The target is a transcriptional regulator.

Target sequence: MQKLTNKEEEIMHIIWKLEKAFVKDVMAEIETKKPHYNTLSTIVRNLEEKRYVSHNAYGNTHQYYPLVTKEAYRKKYMASAIQHYFNDSYKNVISFFAKEEKISVEDLKEIINLIEKEQS

Starting antibody Fv, numbered sequentially along each chain: VH: EVQLVESGGGLVKPGGSLRLSCAASGFTFDTYKMHWVRQTPEKRLEWVATITSRSGTTYFPDSVKGRFTISRDNAKNSLYLQMNSLRAEDTAVYYCAREGYEEYGDDYEYEIVWGQGTTVTVSS VL: DIVMTQTPLSLSVTPGQPASISCKSSQRLEDGDEDDDLNWYLQKPGQSPQLLIYYASSRASGVPDRFSGSGSGTDFTLKISRVEAEDVGVYYCMQDYTWPYTFGGGTKVEIK

Computed backbone of the complex, before any changes:
Amino acid sequence: MQKLTNKEEEIMHIIWKLEKAFVKDVMAEIETKKPHYNTLSTIVRNLEEKRYVSHNAYGNTHQYYPLVTKEAYRKKYMASAIQHYFNDSYKNVISFFAKEEKISVEDLKEIINLIEKEQS
Amino acid sequence: EVQLVESGGGLVKPGGSLRLSCAASGFTFDTYKMHWVRQTPEKRLEWVATITSRSGTTYFPDSVKGRFTISRDNAKNSLYLQMNSLRAEDTAVYYCAREGYEEYGDDYEYEIVWGQGTTVTVSS
Amino acid sequence: DIVMTQTPLSLSVTPGQPASISCKSSQRLEDGDEDDDLNWYLQKPGQSPQLLIYYASSRASGVPDRFSGSGSGTDFTLKISRVEAEDVGVYYCMQDYTWPYTFGGGTKVEIK
Repeated sequence: MQKLTNKEEEIMHIIWKLEKAFVKDVMAEIETKKPHYNTLSTIVRNLEEKRYVSHNAYGNTHQYYPLVTKEAYRKKYMASAIQHYFNDSYKNVISFFAKEEKISVEDLKEIINLIEKEQS
Repeated sequence: EVQLVESGGGLVKPGGSLRLSCAASGFTFDTYKMHWVRQTPEKRLEWVATITSRSGTTYFPDSVKGRFTISRDNAKNSLYLQMNSLRAEDTAVYYCAREGYEEYGDDYEYEIVWGQGTTVTVSS
Repeated sequence: DIVMTQTPLSLSVTPGQPASISCKSSQRLEDGDEDDDLNWYLQKPGQSPQLLIYYASSRASGVPDRFSGSGSGTDFTLKISRVEAEDVGVYYCMQDYTWPYTFGGGTKVEIK
């Protein structure tokens, strides 16, 4: 799964939200500085080349839809972050958030129970 | 035919509130970014609110932020502007506007369609 | 906020003669290779504004080819090659480069 540029990722998030989109629909969802139409069209074609989206043809225009789910992308992103910032240690991730008081002892007990159920 | 019809304008005292409506017809309303733009008695034009199509994300300039709220009801093809804590400087004709692109083949045309406007007067 | 300055404030033109309106922005309206985010509007008497030009030089649908836009960066021009009676009104430039979007003060065009 190829890496996305920051602009590609921004546009991909819009496409996940819309589920099916023409380029004009993506343009209508941009809330800040919008790219020009042809620039956005090129970004979407790059997403298709990277196999993140495909299209249905409507005459000579294209309606794009995701091939890669948001969840699948998040799993890859999380794995990369854990590799780079936590030395591939999920234990280090949990320790970090526990020190930040983001995870309670009660939360940890619940997670342990879920893991034990999965292994039965 | 694309039509945008504003309503809800009137006379209101400073500090008061007013809700403007924009009834849309002749197009698929929920796929377009919508705006409110006002024209002061001095004929200055000011862009005062924006709302994205499906997500409903909003943006306001500092002059109205915190006092104005933009919303849309896609089921009713309607755009709204809630104006609170009105000031004399908010006196204007308020237009709703539809922004979008018409696609044909590998080409496009940029479009912006304005309504006819509704007058708001903020006066003692 | 980006300040848009139009000149002249008013213009009286004999029918069939050319007209030219200047718009200057307080900062650049383009990023790199993209066209400038500069628009021109006409507000005819008693009507709402209507788009004439976008991206500095692209004519909106239905706009006659006697209207042309040019310029880049901070200096922009709208030209009317032959002014007709229906062209009377107030012309505004507008930037949508960055929020808040801002308009010029307007240029009134009259027939003399």

Every structure and outcome here was computed, and none was measured in a laboratory.

## Mutant 1

Heavy-chain Ser53 to Asp replaced a CDR-H2 residue that hydrogen-bonded to target Ala28 and Glu29. Of the two designs, the starting one was the better predicted binder. The antibody settled into a different pose, where Asp53 made no lasting contact. A carboxylate so near target Glu29 was probably repelled.

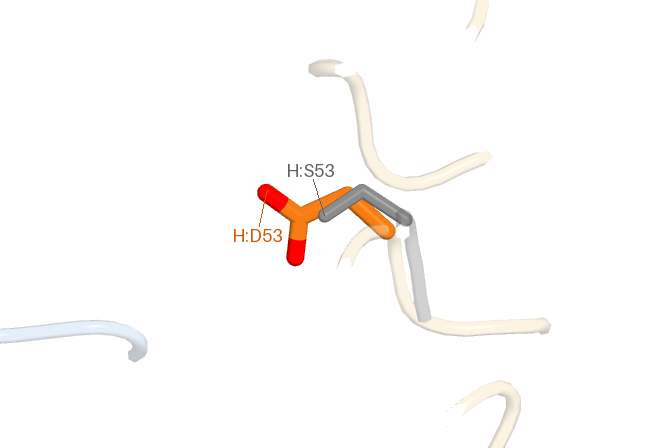
Heavy-chain Ser53 to Asp, with the old binder laid onto the new pose, the old side chain gray and the new one orange; target residues, blue in close-ups, are too distant to appear here. In every panel, a dashed line is a polar contact in that particular model; some don't hold up in repeat predictions, and the text doesn't count them.

## Mutant 2

Heavy-chain Thr31 to Val, Lys33 to Tyr and Arg54 to Lys came together. Thr31 had grazed target Asp25 and Ala28, Lys33 had contacted target Ala28 and the Ile30 backbone, and Arg54 had met target Leu18 and Glu29. Predicted engagement of the target waned sharply. No reliable pose emerged, so the loss could not be traced to any one replacement.

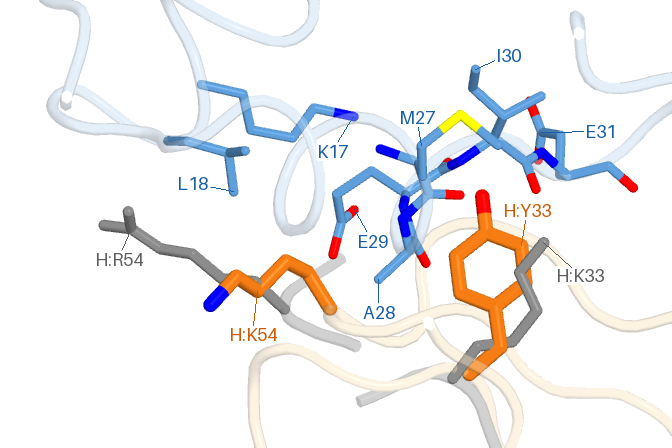
Heavy-chain Lys33 to Tyr and Arg54 to Lys, laid onto the earlier pose, near target Leu18, Ala28, Glu29 and Ile30.

## Mutant 3

Heavy-chain Tyr101 to Arg was paired with light-chain Glu34 to Asp. The tyrosine had rested against target Met27 and Tyr37, while the glutamate hydrogen-bonded to target His36 and Thr39. Binding was predicted to be far looser than at the start. The complex could not be modelled confidently; lost aromatic packing and a shorter acidic side chain were both plausible causes.

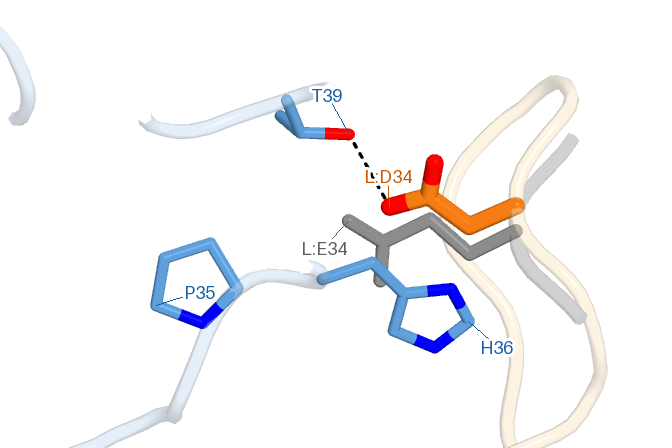
Light-chain Glu34 to Asp beside target Pro35, His36 and Thr39.

## Mutant 4

Light-chain Asp35 to Ala altered a CDR-L1 residue that bonded to target His36 only through its backbone. Between this mutant and the start, the better predicted binder was the mutant, which became the best design so far. Ala35 kept the backbone bond, and heavy-chain Glu103 and Gly105 gained contacts with target Thr61. Removing an unpaired charge from a very acidic loop may have helped the interface settle.

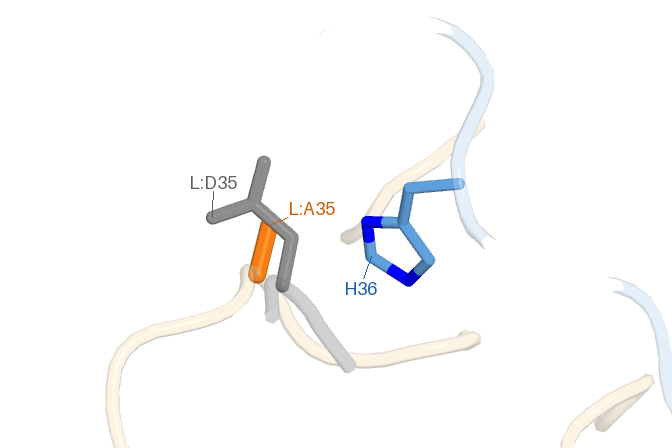
Light-chain Asp35 to Ala beside target His36.

## Mutant 5

Heavy-chain Tyr59 to Arg joined light-chain Ala35 to Gln and Tyr97 to Leu. Tyr59 had lain against target Glu31 and Thr32, Ala35 had bonded to target His36, and Tyr97 had brushed target Lys33. Modelled engagement fell steeply. Without a trustworthy pose, the contacts offered no explanation.

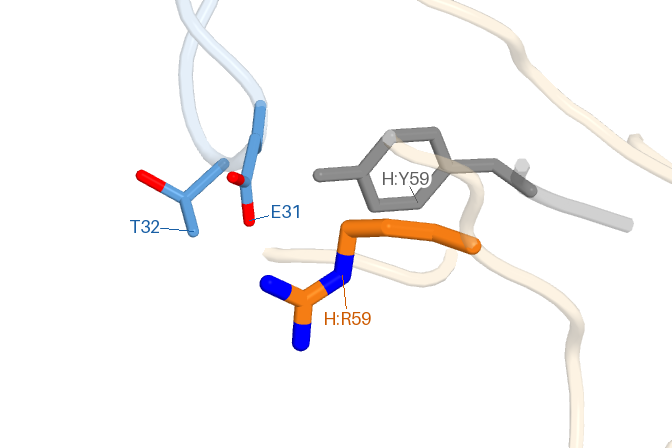
Heavy-chain Tyr59 to Arg beside target Glu31 and Thr32.

## Mutant 6

Heavy-chain Tyr59 to His, again facing target Glu31 and Thr32, accompanied heavy-chain Glu103 to Tyr. Glu103 had hydrogen-bonded to target Tyr37 and the backbone of Val23 and Lys24, and touched target Thr61. The mutant was expected to bind far more loosely than the best design so far. Its placement was uncertain, but a bulky ring seemed unlikely to reproduce the glutamate's bonds, and the histidine may also have contributed.

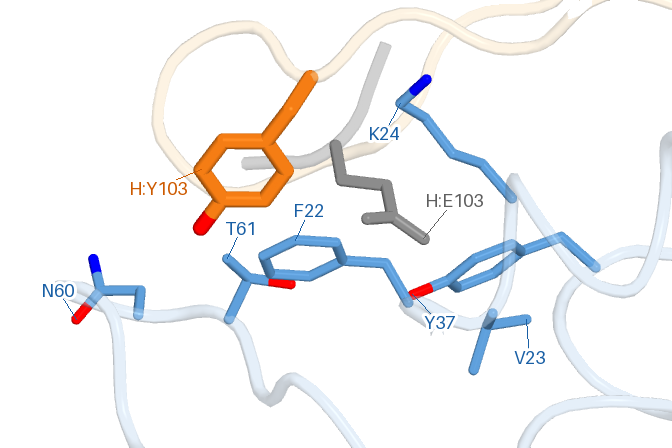
Heavy-chain Glu103 to Tyr among target Val23, Lys24, Tyr37 and Thr61.

## Mutant 7

Heavy-chain Arg54 to Asn and Ser55 to Lys were combined with light-chain Glu34 to Asn. The heavy-chain pair had contacted target Lys17, Leu18 and Glu29, and the glutamate had met target His36 and Thr39. Of the two, the best design so far was by far the better predicted binder. No convincing pose was found. A lysine facing target Lys17 was one suspect, though it was never tested alone.

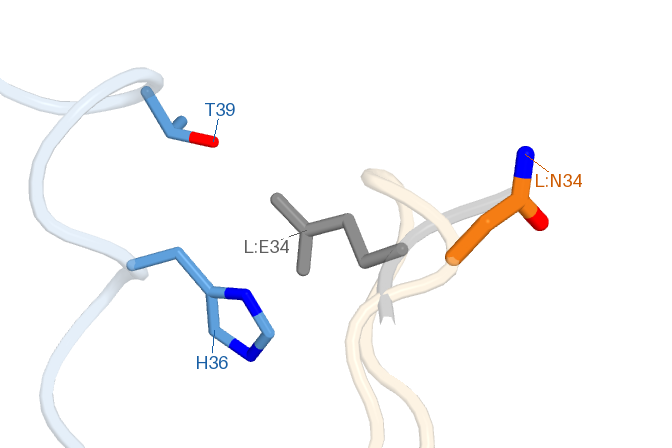
Light-chain Glu34 to Asn, laid onto the earlier pose, near target His36 and Thr39.

## Mutant 8

The replacements were heavy-chain Lys33 to Tyr, Thr52 to Phe and Gly105 to Phe. Lys33 had contacted target Ala28 and Ile30, Thr52 had leaned on target Glu29, and the Gly105 backbone had bonded to target Thr61. Computed engagement dropped greatly. The pose was unresolved, perhaps because three new rings crowded a close-fitting surface.

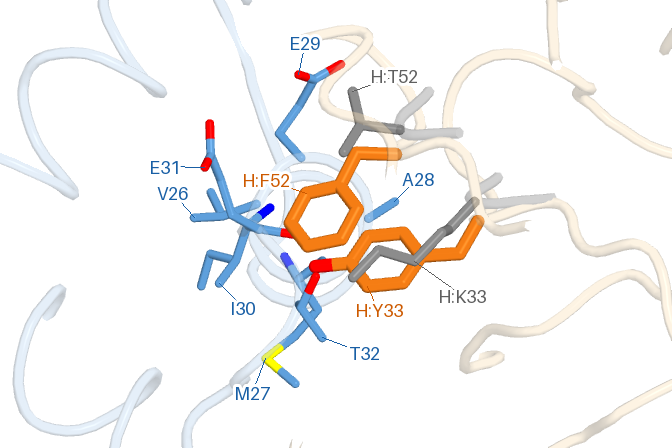
Heavy-chain Lys33 to Tyr and Thr52 to Phe, laid onto the earlier pose, along target Val26 through Thr32.

## Mutant 9

Heavy-chain Lys33 to Trp changed only the residue that lay against target Ala28 and bonded to the target Ile30 backbone. Binding was predicted to be looser than for the best design so far. Trp33 contacted target Ala28 and Lys34, and heavy-chain Arg54 gained a salt bridge to target Glu29. However, heavy-chain Thr52 lost its packing against target Glu29, and heavy-chain Ser53 lost contacts with target Ala28, suggesting that the indole displaced CDR-H2.

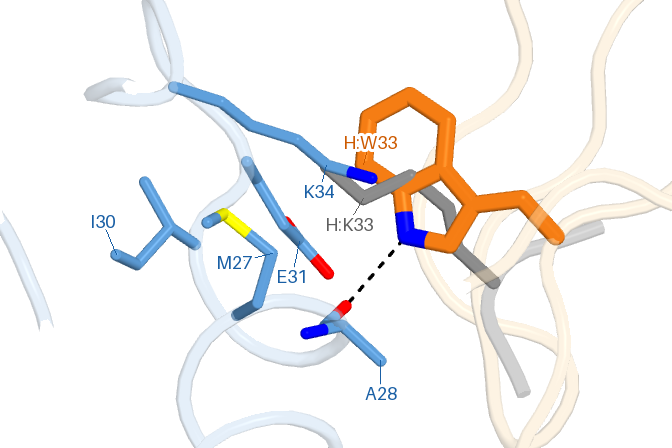
Heavy-chain Lys33 to Trp near target Ala28, Ile30 and Lys34.

## Mutant 10

Light-chain Glu34 to Ser shortened a side chain that lay on target His36 and hydrogen-bonded to target Thr39. The better predicted binder of the pair was the best design so far. Serine only skimmed the histidine, apparently lacking the reach, and heavy-chain Gly105 lost its bond to target Thr61.

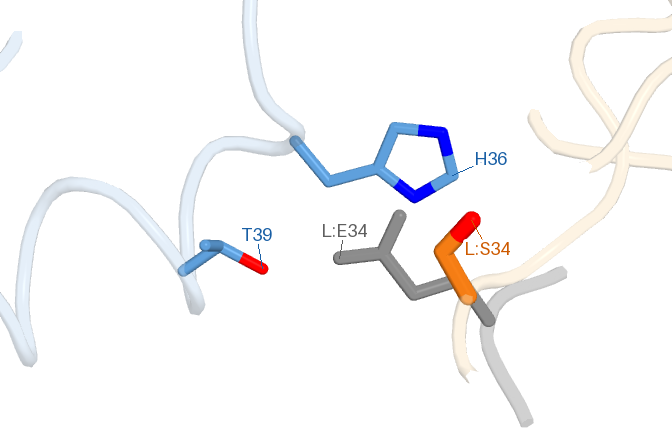
Light-chain Glu34 to Ser beside target His36 and Thr39.

## Mutant 11

Heavy-chain Thr31 to His came with heavy-chain Tyr59 to Lys. The threonine had scarcely reached target Asp25 and Ala28, whereas the tyrosine had bonded to target Glu31 and rested against it and Thr32. Predicted engagement intensified, and both replacements were carried forward. His31 hydrogen-bonded to target Asp25, while Lys59 held only the target Glu31 backbone. The new histidine bond seemed the likelier benefit, but neither replacement was isolated.

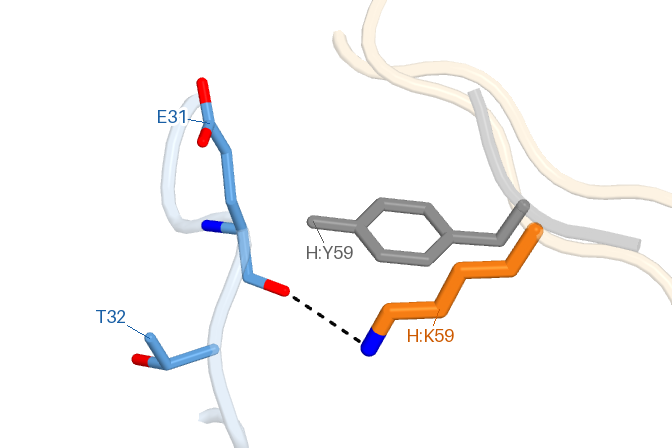
Heavy-chain Tyr59 to Lys beside target Glu31 and Thr32.

## Mutant 12

Light-chain Asp31 to Gln and Asp37 to His replaced two salt-bridge partners of target Lys33; Asp37 had also bonded to target His36. Modelled binding was far looser than for the best design so far. Gln31 made only glancing contacts, and His37 turned to target Lys34. Other contacts came and went, but leaving target Lys33 without either acidic partner was the probable cost.

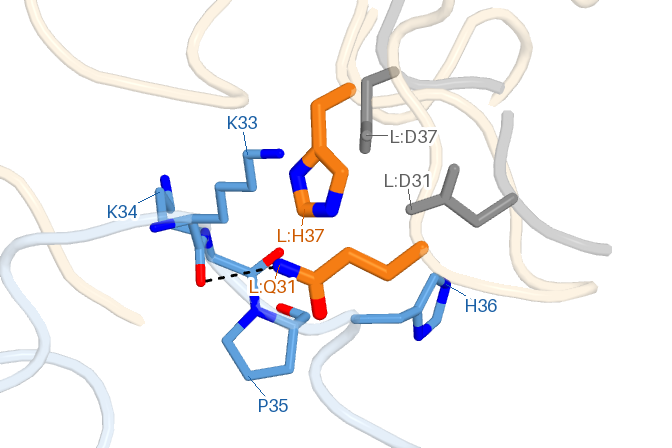
Light-chain Asp37 to His and Asp31 to Gln along target Lys33, Lys34, Pro35 and His36.

## Mutant 13

Heavy-chain Lys59 to Tyr, a reversion, was combined with light-chain Asp36 to Ala and Asp37 to Tyr. Lys59 had bonded to the target Glu31 backbone, Asp36 had no stable contact, and Asp37 had held target Lys33 and His36. The mutant was the better predicted binder of the two and became the best design so far.

Tyr59 again lay against target Glu31. Light-chain Tyr37 rested on target Pro35 and bonded to the backbone of target Lys34 and His36, although light-chain Ala35 lost its backbone bond. The ring may have repaid the lost salt bridge while light-chain Asp31 still paired with target Lys33, but credit could not be divided among the three replacements.

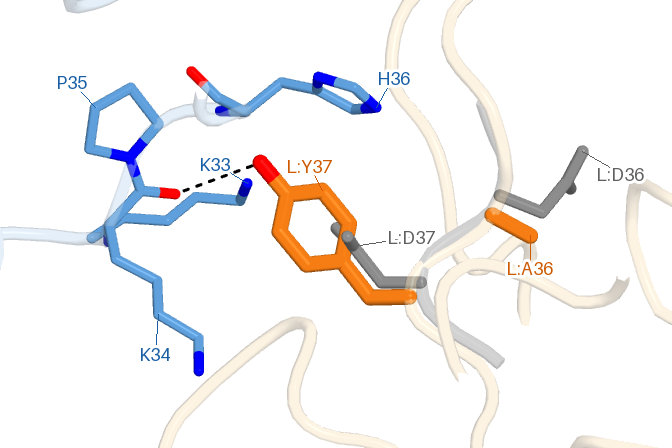
Light-chain Asp37 to Tyr and Asp36 to Ala along target Lys33, Lys34, Pro35 and His36.

## Mutant 14

Heavy-chain Tyr101 to His changed the CDR-H3 ring lying against target Met27 and Tyr37. Predicted engagement weakened drastically. His101 touched the same two residues, and light-chain Tyr37 gained packing with target His36, but heavy-chain Glu103 and Gly105 lost hold of target Thr61. These shifts hardly explained so large a fall; the smaller, more polar ring may have covered the hydrophobic patch poorly.

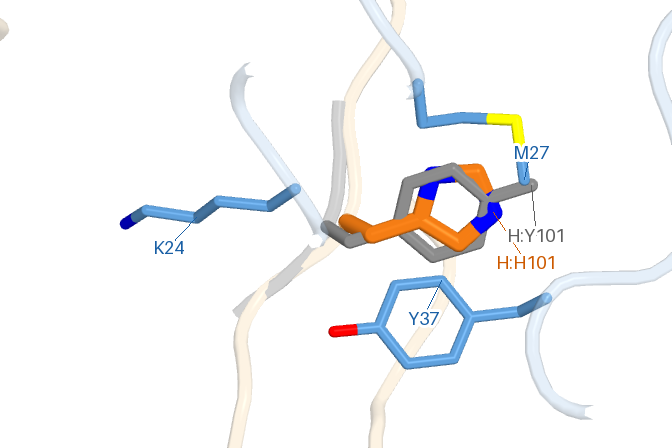
Heavy-chain Tyr101 to His near target Lys24, Met27 and Tyr37.

## What the predictions favor

Mutant 13 was the best overall, with a confidently modelled interface and far better predicted binding than the start. It carried heavy-chain Thr31 to His and light-chain Asp35 to Ala, Asp36 to Ala and Asp37 to Tyr.

Final sequence: VH: EVQLVESGGGLVKPGGSLRLSCAASGFTFDHYKMHWVRQTPEKRLEWVATITSRSGTTYFPDSVKGRFTISRDNAKNSLYLQMNSLRAEDTAVYYCAREGYEEYGDDYEYEIVWGQGTTVTVSS VL: DIVMTQTPLSLSVTPGQPASISCKSSQRLEDGDEAAYLNWYLQKPGQSPQLLIYYASSRASGVPDRFSGSGSGTDFTLKISRVEAEDVGVYYCMQDYTWPYTFGGGTKVEIK

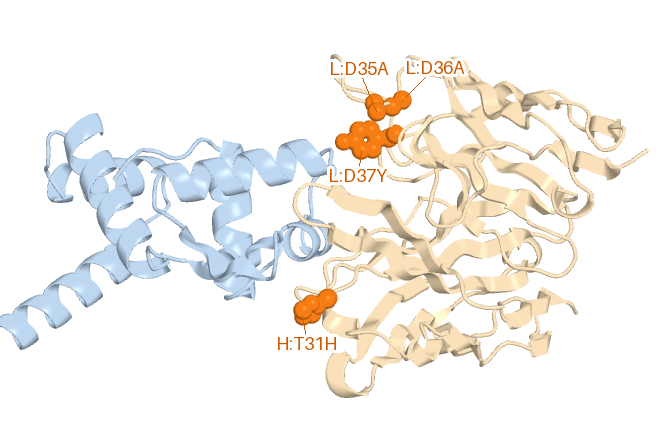
The whole final complex, with the target pale blue, the binder pale orange and side chains that differ from the start as orange spheres.

In the heavy chain, the predictions favored tyrosine at 101 against target Met27 and Tyr37, serine at 53 beside target Glu29, and a slender lysine at 33 over target Ala28. Combined replacements gave less direct support for glutamate at 103, serine at 55 and a hydrogen-bonding histidine at 31. Position 59 accepted tyrosine or lysine in improved designs.

In the light chain, they favored a long glutamate at 34 against target His36, alanine at 35 and, tentatively, tyrosine at 37 over target Pro35. The target's lysines appeared to want acidic partners: light-chain Asp31 for Lys33, and heavy-chain Glu99 and light-chain Asp96, neither of which was varied, for Lys34.

The predictions argued against an acid at heavy-chain 53, a bulky ring at heavy-chain 33, a smaller polar ring at heavy-chain 101, a shortened light-chain 34, and removing both acids that faced target Lys33.